Editing a nanobody against the RNA polymerase delta subunit

The target is DNA-directed RNA polymerase subunit delta from Mycoplasmatota, possibly a single domain of it: MKTMVDVAIEYLNSHGQDNFENIFTAVKKEFQEKWQNEAKKNNLTMEEILVKKTGEFYKLLTVYAKFTHLGNNEWDLSYIEK

The starting nanobody (VHH) is: QVQLQESGGGLVQPGGSLRLSCAASGSISSIVIMGWYRQAPGKQREPVAISHFPYFITYAEPVKGRFTISRDNAQNKVYLQMNSLKPEDTAVYYCWLYRLDSDEFSWGQGTQVTVSS

Folding the sequences together gives this model.
């Protein structure tokens, strides 16, 4: 199954560098039904689950070497040849 | 444990402005998302404005262009500037934050905003 990281990589490969909000929008579209079900199961509103997922996704962007923050909230894939 | 204190609510006429403040105190040691919710009598609480980290902001559609969220990370404060207020904006406004490391929300006690002629 695809992860949030997989979706972000696919997005950046096809769109080039972008801001966090646009990248996360692609992630939301992929997981919307799964997250709606998770919200219901945990008695959370959709907004609350989205806040949690936004924080989680941002952490993933900052810890994975595959992503580079270009400044001004712009992100792209890191290019590592080796 | 984090404590939240809201201020700045009150009674205002339609078209007026208010500025809400929220101060966070206590142990803040992780990535923190802060924002404002509101709840009108008999309605479900709804998001108003969210200041995500990194510096990216979302607004609910009814308030876009009229409300502005800002934050002071040095003082751990978040603000909501509310312009062009309408009777539909009448609600209790809650400051909240989310701490990623604990996976927990914290809520303030709320501040009443009433827009009435």

The site is mostly helical. Target Phe20, Glu21 and Phe24 form one helical stretch, and Glu47, Glu48, Val51, Lys52, Thr54, Gly55, Glu56, Tyr58 and Lys59 form another. Beside them lie His69 and Trp75, on strands, and Asn73, in a loop. Numbering runs sequentially along each chain and follows no antibody scheme.

All the structures and binding outcomes here come from a structure prediction model, and none is measured. Each mutant is made from, and compared with, the best design so far, called the parent sequence. The first parent is the starting nanobody, which the model cannot place on the target with confidence.

1. The first mutant changes phenylalanine 53 to isoleucine in CDR2 and aspartate 103 to tyrosine in CDR3. Predicted binding is essentially unchanged. One edit trades an aromatic ring for a branched aliphatic group, and the other trades a negative charge for a ring. Neither parent nor mutant docks convincingly, so there are no contacts to compare, and the parent sequence stays.

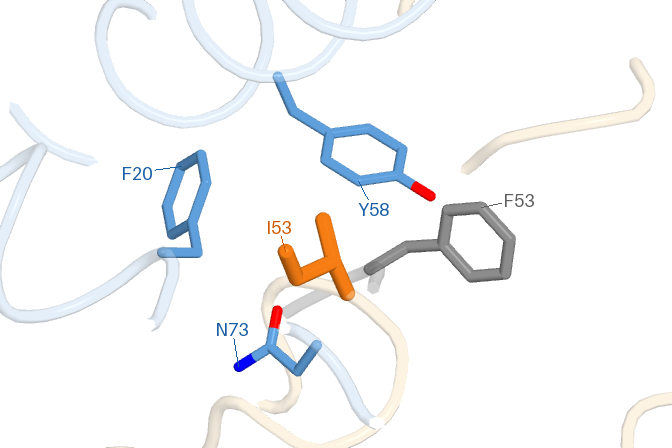
Phenylalanine 53 to isoleucine near target Phe20, Tyr58 and Asn73, with the old side chain in gray, the new one in orange and target residues in blue. Only one of the repeated predictions is pictured each time, with dashes for its possible hydrogen bonds; only those that persist from model to model count as bonds in the text.

2. Changing phenylalanine 53 to lysine together with tyrosine 98 to phenylalanine, in CDR3, is predicted to be harmful. CDR2 gains a flexible positive charge and CDR3 loses a hydroxyl. With the binding mode still unresolved, the loss cannot be traced to either edit, and both are dropped.

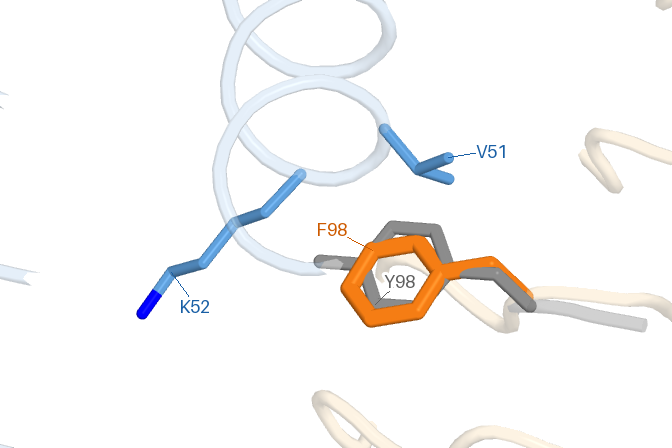
Tyrosine 98 to phenylalanine, with target Val51 and Lys52.

3. Here the edits are phenylalanine 53 to tryptophan, proline 54 to isoleucine and aspartate 103 to tryptophan. Predicted affinity decreases. All three add hydrophobic bulk to the loops, yet the nanobody still finds no reliable position on the target. There are no contacts to explain the result, and none of the edits is kept.

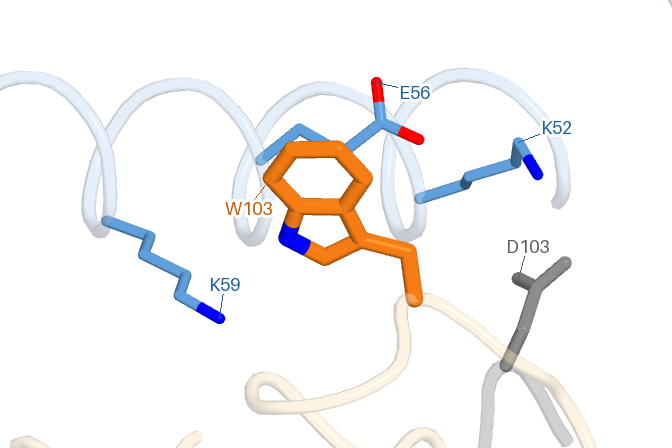
Aspartate 103 to tryptophan, with target Lys52, Glu56 and Lys59.

4. Two CDR2 edits, histidine 52 to asparagine and threonine 58 to histidine, are predicted to diminish binding. Both exchange one polar side chain for another of different size. The placement remains too uncertain to suggest a reason, and the starting nanobody is still the parent sequence.

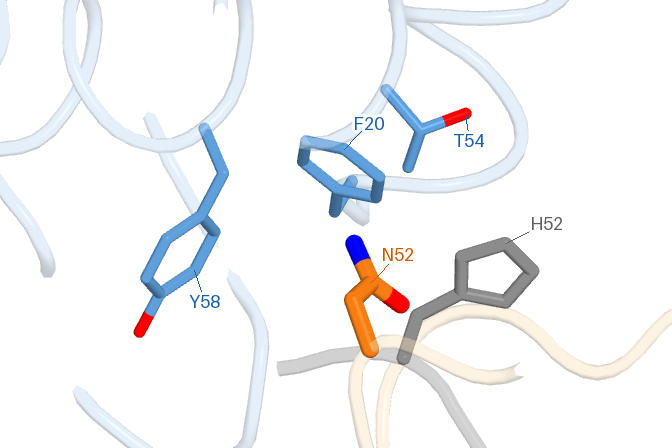
Histidine 52 to asparagine, with target Phe20, Thr54 and Tyr58.

5. With phenylalanine 53 to isoleucine as the only edit, predicted binding is improved. The nanobody now takes up a defined position, with its Ile53 against target Phe20 and Tyr58, a natural pairing of a hydrocarbon side chain with aromatic rings. Mutant 1 has this same edit and gains nothing, which suggests that its Tyr103 cancels the benefit. Ile53 is carried forward.

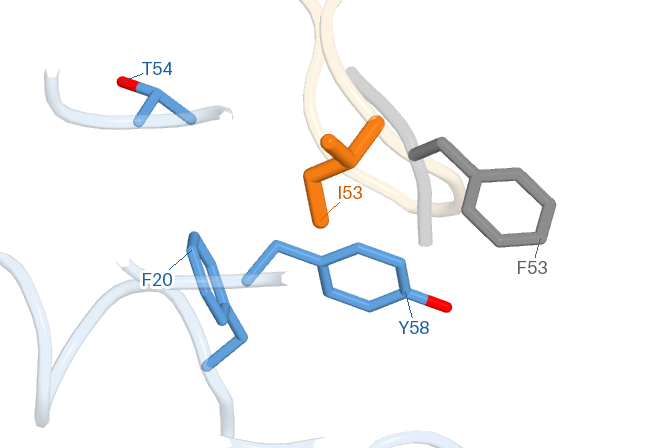
Phenylalanine 53 to isoleucine, with target Phe20, Thr54 and Tyr58.

6. This mutant rewrites three consecutive CDR2 residues: proline 54 to glutamate, tyrosine 55 to glycine and phenylalanine 56 to tryptophan. Predicted affinity increases. Where the proline only touches target Tyr58, the glutamate also reaches Asn73 and forms hydrogen bonds with His69 and Trp75, whose ring NH groups suit a carboxylate. The glycine gives up the tyrosine's contact with target Asn73, though it may let the loop turn more freely. The tryptophan keeps the phenylalanine's contacts with target Phe20 and Glu21, exchanges Thr54 for Phe24, and adds a hydrogen bond to Glu21, plausibly through its indole NH.

Elsewhere, the backbones of nanobody Leu100 and Asp103 gain hydrogen bonds to target Lys59 and Lys52, respectively. Nanobody His52 loses its packing with target Thr54, and Leu100 leaves target Glu56. The new polar contacts are a likely source of the gain, but no single edit can take the credit. All three enter the parent sequence.

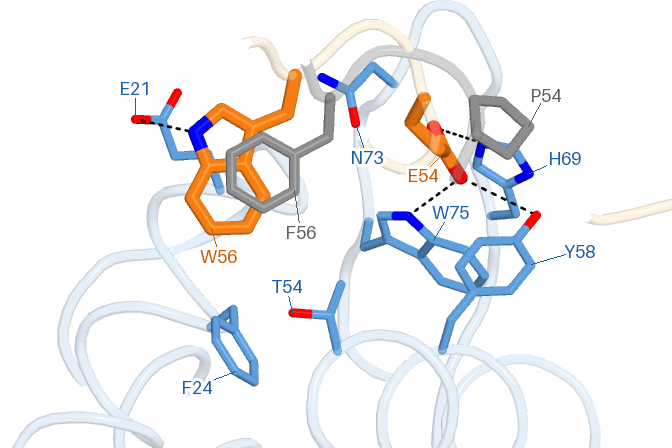
Phenylalanine 56 to tryptophan and proline 54 to glutamate, with target Glu21, Phe24, Thr54, Tyr58, His69, Asn73 and Trp75.

7. Tyrosine 98 to proline, in CDR3, is predicted to be harmful. The tyrosine lies across target Val51 and Lys52, whereas the proline reaches only Val51. Nanobody Asp103 also loses its salt bridge to target Lys52, Phe105 comes off Val51, and Ile31 comes off Tyr58. Proline has no amide hydrogen and restricts the backbone, so it may distort the loop as well as covering less surface. Tyr98 stays.

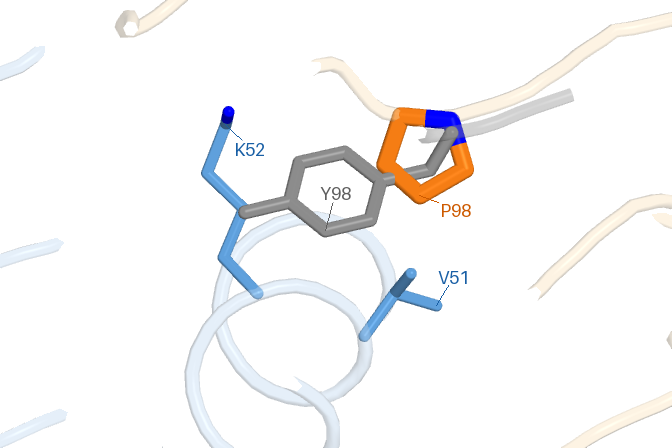
Tyrosine 98 to proline, with target Val51 and Lys52.

8. Next come isoleucine 31 to leucine in CDR1 and leucine 100 to valine in CDR3, and together they are predicted to boost binding. Nanobody residue 31 rests on target Tyr58 before and after, and residue 100 stays against target Gly55 and Lys59. The backbone hydrogen bonds from nanobody residue 100 to target Lys59 and from Asp103 to target Lys52 both disappear. The contacts therefore do not explain the gain, although a subtly better hydrophobic fit is possible. Both edits are kept.

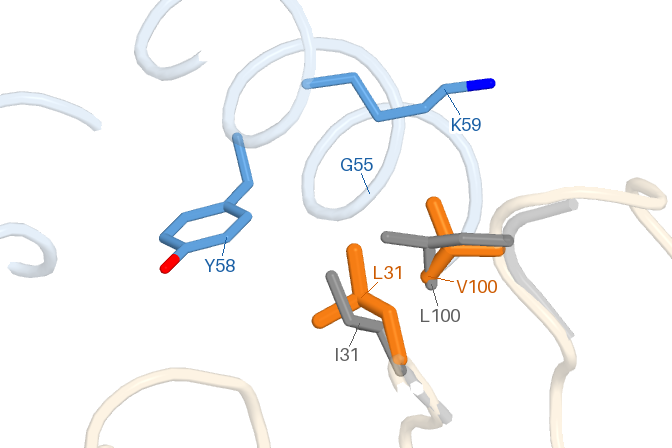
Leucine 100 to valine and isoleucine 31 to leucine, with target Gly55, Tyr58 and Lys59.

9. After valine 32 to asparagine, in CDR1, predicted binding is unchanged. Neither side chain makes a lasting contact with the target, which is probably why a switch from hydrophobic to polar matters so little. The parent sequence keeps its valine.

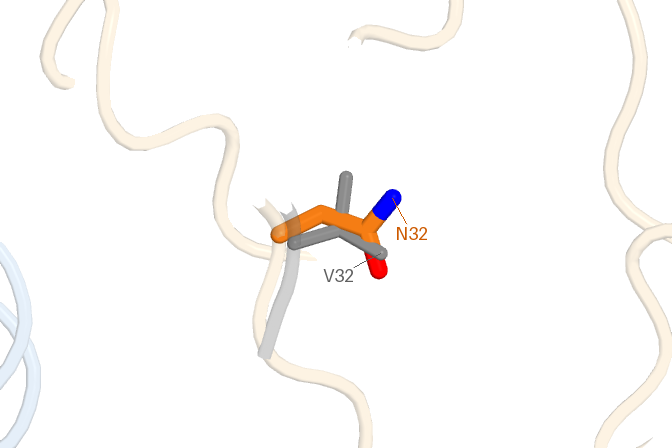
Valine 32 to asparagine, with no target residue near enough to be drawn.

10. Isoleucine 53 to phenylalanine restores the starting residue, and predicted affinity increases. In the current parent the isoleucine touches only target Tyr58, while the phenylalanine spreads over Phe20, Thr54, Gly55 and Tyr58. A glycine leaves room on a helix surface, and a flat ring seems well suited to that space. The price is the hydrogen bond from nanobody Glu54 to target Trp75. Mutant 5 favors the opposite swap, so the preference here evidently depends on the surrounding sequence, perhaps on the rebuilt CDR2 next door. Phe53 goes into the parent sequence.

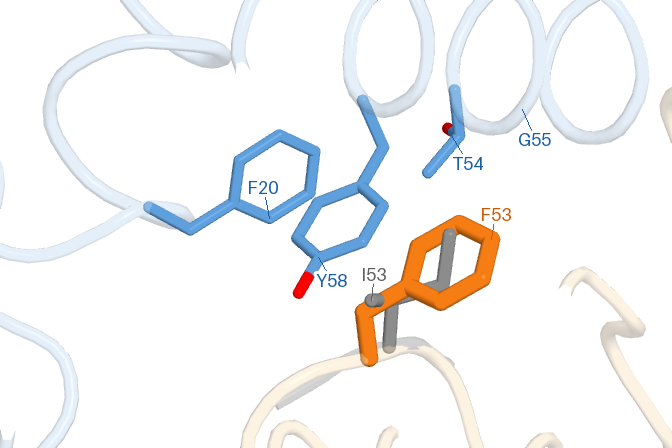
Isoleucine 53 to phenylalanine, with target Phe20, Thr54, Gly55 and Tyr58.

11. Reversing a CDR3 charge, arginine 99 to aspartate, is predicted to be harmless but brings no gain. Although its neighbors in the loop lie on the target, residue 99 has no stable contact in either form, so its charge appears to count for little. The edit is not adopted.

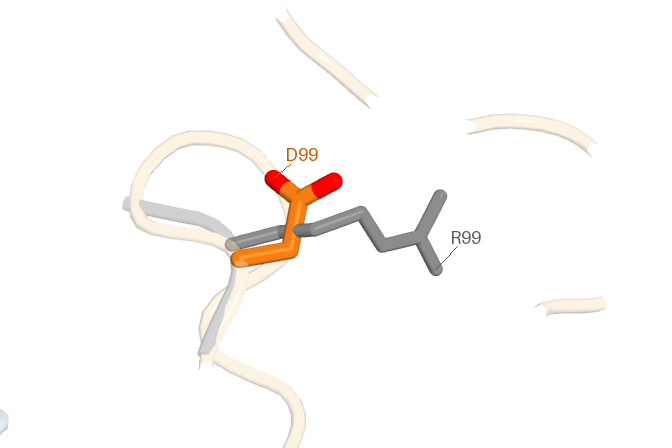
Arginine 99 to aspartate, with no target residue near enough to be drawn.

12. This mutant combines glutamate 54 to glutamine, valine 100 to glutamine and phenylalanine 105 to tyrosine. Predicted binding is sharply reduced, and the model can no longer place the nanobody reliably. In the parent, nanobody Glu54 sits among target Phe20, Tyr58, His69 and Asn73, with hydrogen bonds to Tyr58 and His69. Val100 covers target Gly55 and Lys59, and Phe105 lies against target Glu48, Val51 and Lys52. The edits remove a charge from a hydrogen-bonding site and put polar groups into two nonpolar side chains. Any of these could be responsible, and all are discarded.

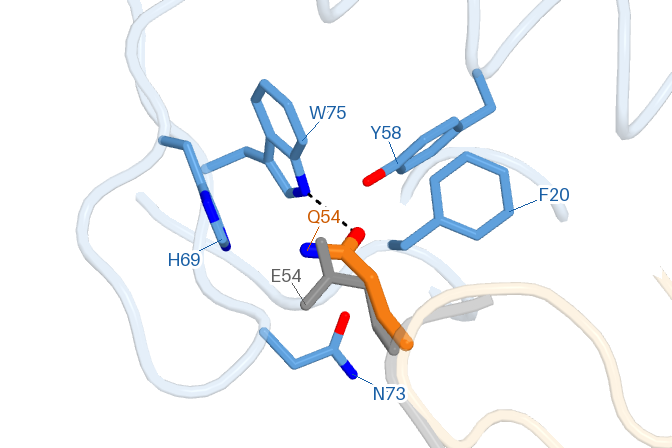
Glutamate 54 to glutamine, with target Phe20, Tyr58, His69, Asn73 and Trp75.

13. Valine 32 to asparagine is tried again, now on the parent carrying Phe53, and predicted affinity holds level. As in mutant 9, neither residue engages the target in a consistent way. Val32 remains.

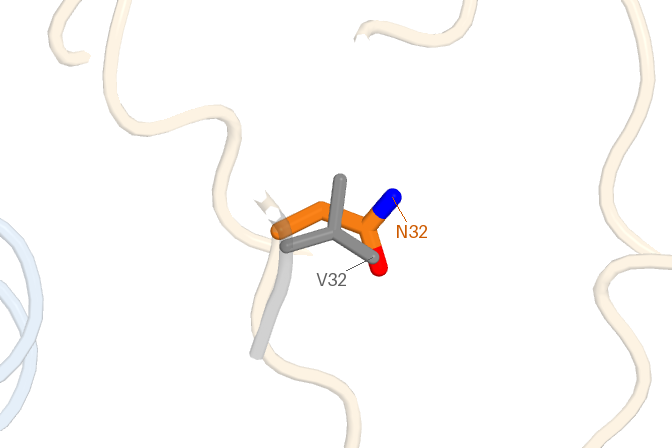
Valine 32 to asparagine, shown without target residues because none lies close by.

14. Isoleucine 50 to phenylalanine, in CDR2, is predicted to diminish binding. The isoleucine lies against target Glu47. The phenylalanine contacts target Val51 instead, and nanobody Ile33 loses its own contact with that valine. The larger ring seems to crowd out a neighbor already serving this spot while leaving Glu47 behind. The parent sequence keeps Ile50.

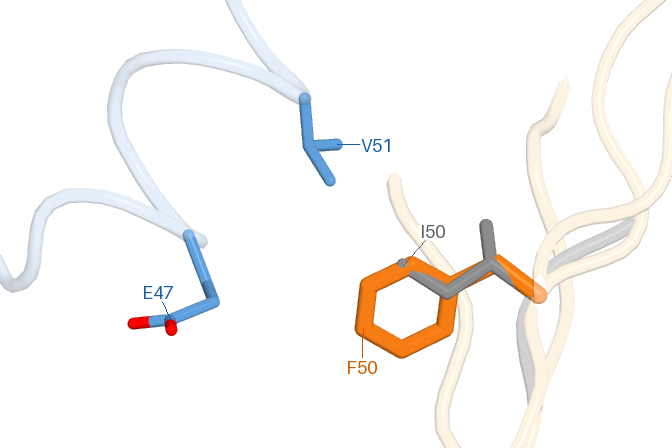
Isoleucine 50 to phenylalanine, with target Glu47 and Val51.

15. With histidine 52 to tyrosine, in CDR2, predicted binding is about the same. The histidine only grazes target Thr54, and the longer tyrosine makes fuller contact with it. There is apparently room for the bigger ring, but the extra contact brings no clear benefit, so His52 stays.

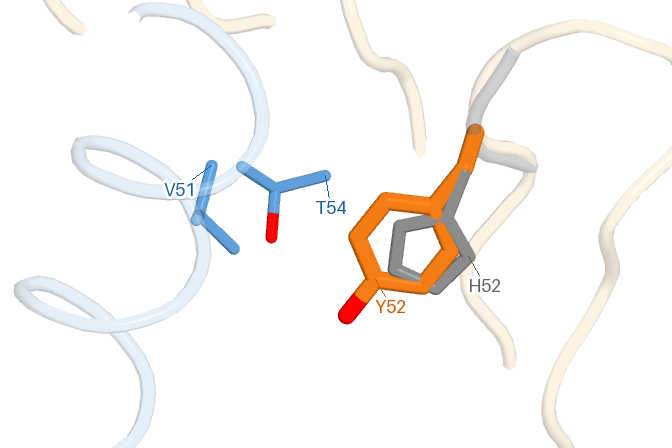
Histidine 52 to tyrosine, with target Val51 and Thr54.

16. The edits are phenylalanine 53 to tyrosine, glutamate 54 to histidine and valine 100 to serine, and predicted affinity decreases steeply. The tyrosine touches the same target residues as the phenylalanine. The histidine retains target Asn73 and the hydrogen bond to Tyr58, but loses Phe20 and the hydrogen bond to His69. The small, polar serine still touches target Gly55 but no longer Lys59, which also loses its contact with nanobody Leu31 and its salt bridge with Asp101. The losses point toward positions 54 and 100, both also changed in mutant 12, though neither mutant separates them. The parent sequence stands.

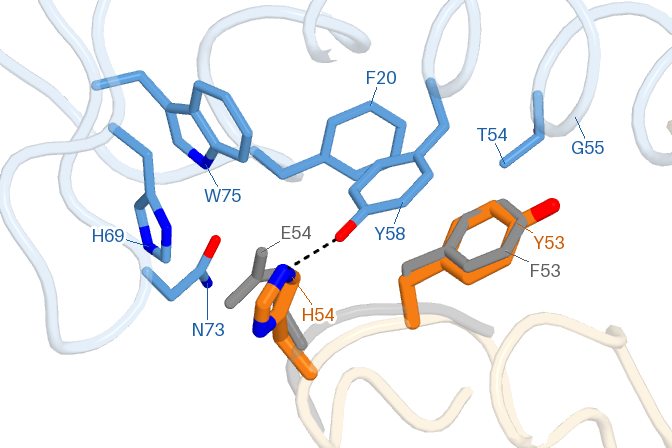
Glutamate 54 to histidine and phenylalanine 53 to tyrosine, with target Phe20, Thr54, Gly55, Tyr58, His69, Asn73 and Trp75.

17. Pairing tyrosine 98 to methionine with aspartate 103 to tryptophan, both in CDR3, is predicted to be very harmful. The methionine preserves the tyrosine's contacts with target Val51 and Lys52. The tryptophan cannot form the aspartate's salt bridge to target Lys52, and instead makes a backbone hydrogen bond to it and leans on target Glu56. Nanobody Leu31 and Asp101 again let go of target Lys59. Losing the charge pairing at both lysines is a plausible cause, although the methionine may contribute. Neither edit is kept.

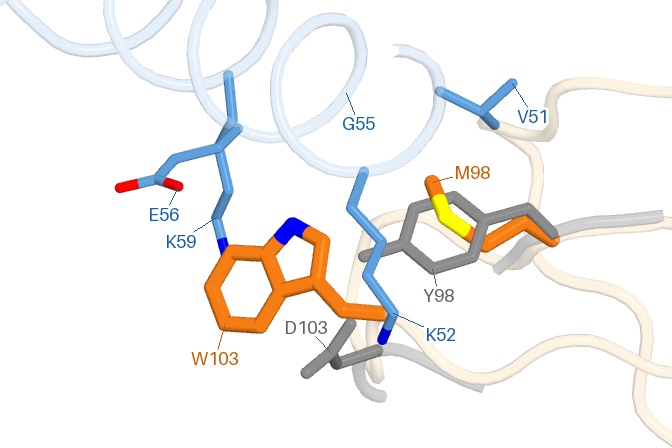
Tyrosine 98 to methionine and aspartate 103 to tryptophan, with target Val51, Lys52, Gly55, Glu56 and Lys59.

The best design overall is mutant 10: QVQLQESGGGLVQPGGSLRLSCAASGSISSLVIMGWYRQAPGKQREPVAISHFEGWITYAEPVKGRFTISRDNAQNKVYLQMNSLKPEDTAVYYCWLYRVDSDEFSWGQGTQVTVSS

It differs from the start by isoleucine 31 to leucine, proline 54 to glutamate, tyrosine 55 to glycine, phenylalanine 56 to tryptophan and leucine 100 to valine, with position 53 back at phenylalanine. Its predicted binding is greatly improved over the starting nanobody, though confidence in the modelled interface is only moderate.

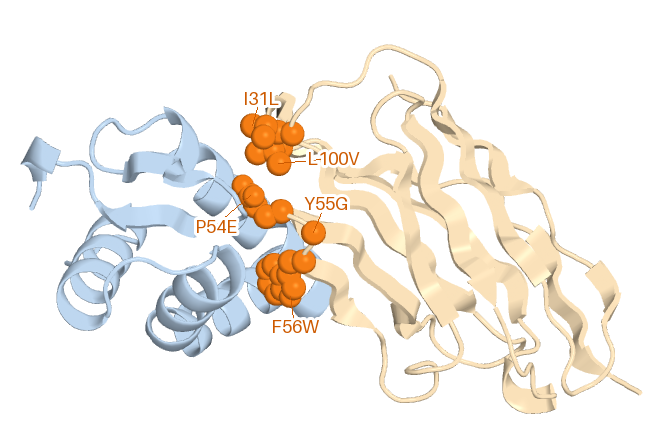
The whole final complex, with the target in pale blue, the nanobody in pale orange and the side chains that differ from the start as orange spheres.

Against this target, the predictions favor a hydrophobic cover over the helical face, with polar partners at its edges. In CDR2, that means phenylalanine at 53 over target Phe20, Thr54, Gly55 and Tyr58, glutamate at 54 hydrogen bonding to target Tyr58 and His69, and tryptophan at 56 against target Phe20, Glu21 and Phe24. The preference at 53 appears only after other edits, and those at 54 and 56 are established only as a set with the nanobody's Gly55.

Along the rest of the face, the favored design surrounds target Val51 with nanobody Ile33, Trp96, Tyr98 and Phe105, and meets target Glu47 with Ile50 and framework Pro47. Aliphatic side chains at 31 and 100 flank target Lys59, while aspartates at 101 and 103 pair with target Lys59 and Lys52, respectively.

The predictions disfavor proline at 98 and a bulky ring at 50. They also go against combinations that replace Glu54 while making residue 100 polar, and no mutant with an aromatic in place of Asp103 improves on its parent. The substitutions tried singly at 32, 52 and 99 are tolerated but offer no predicted gain.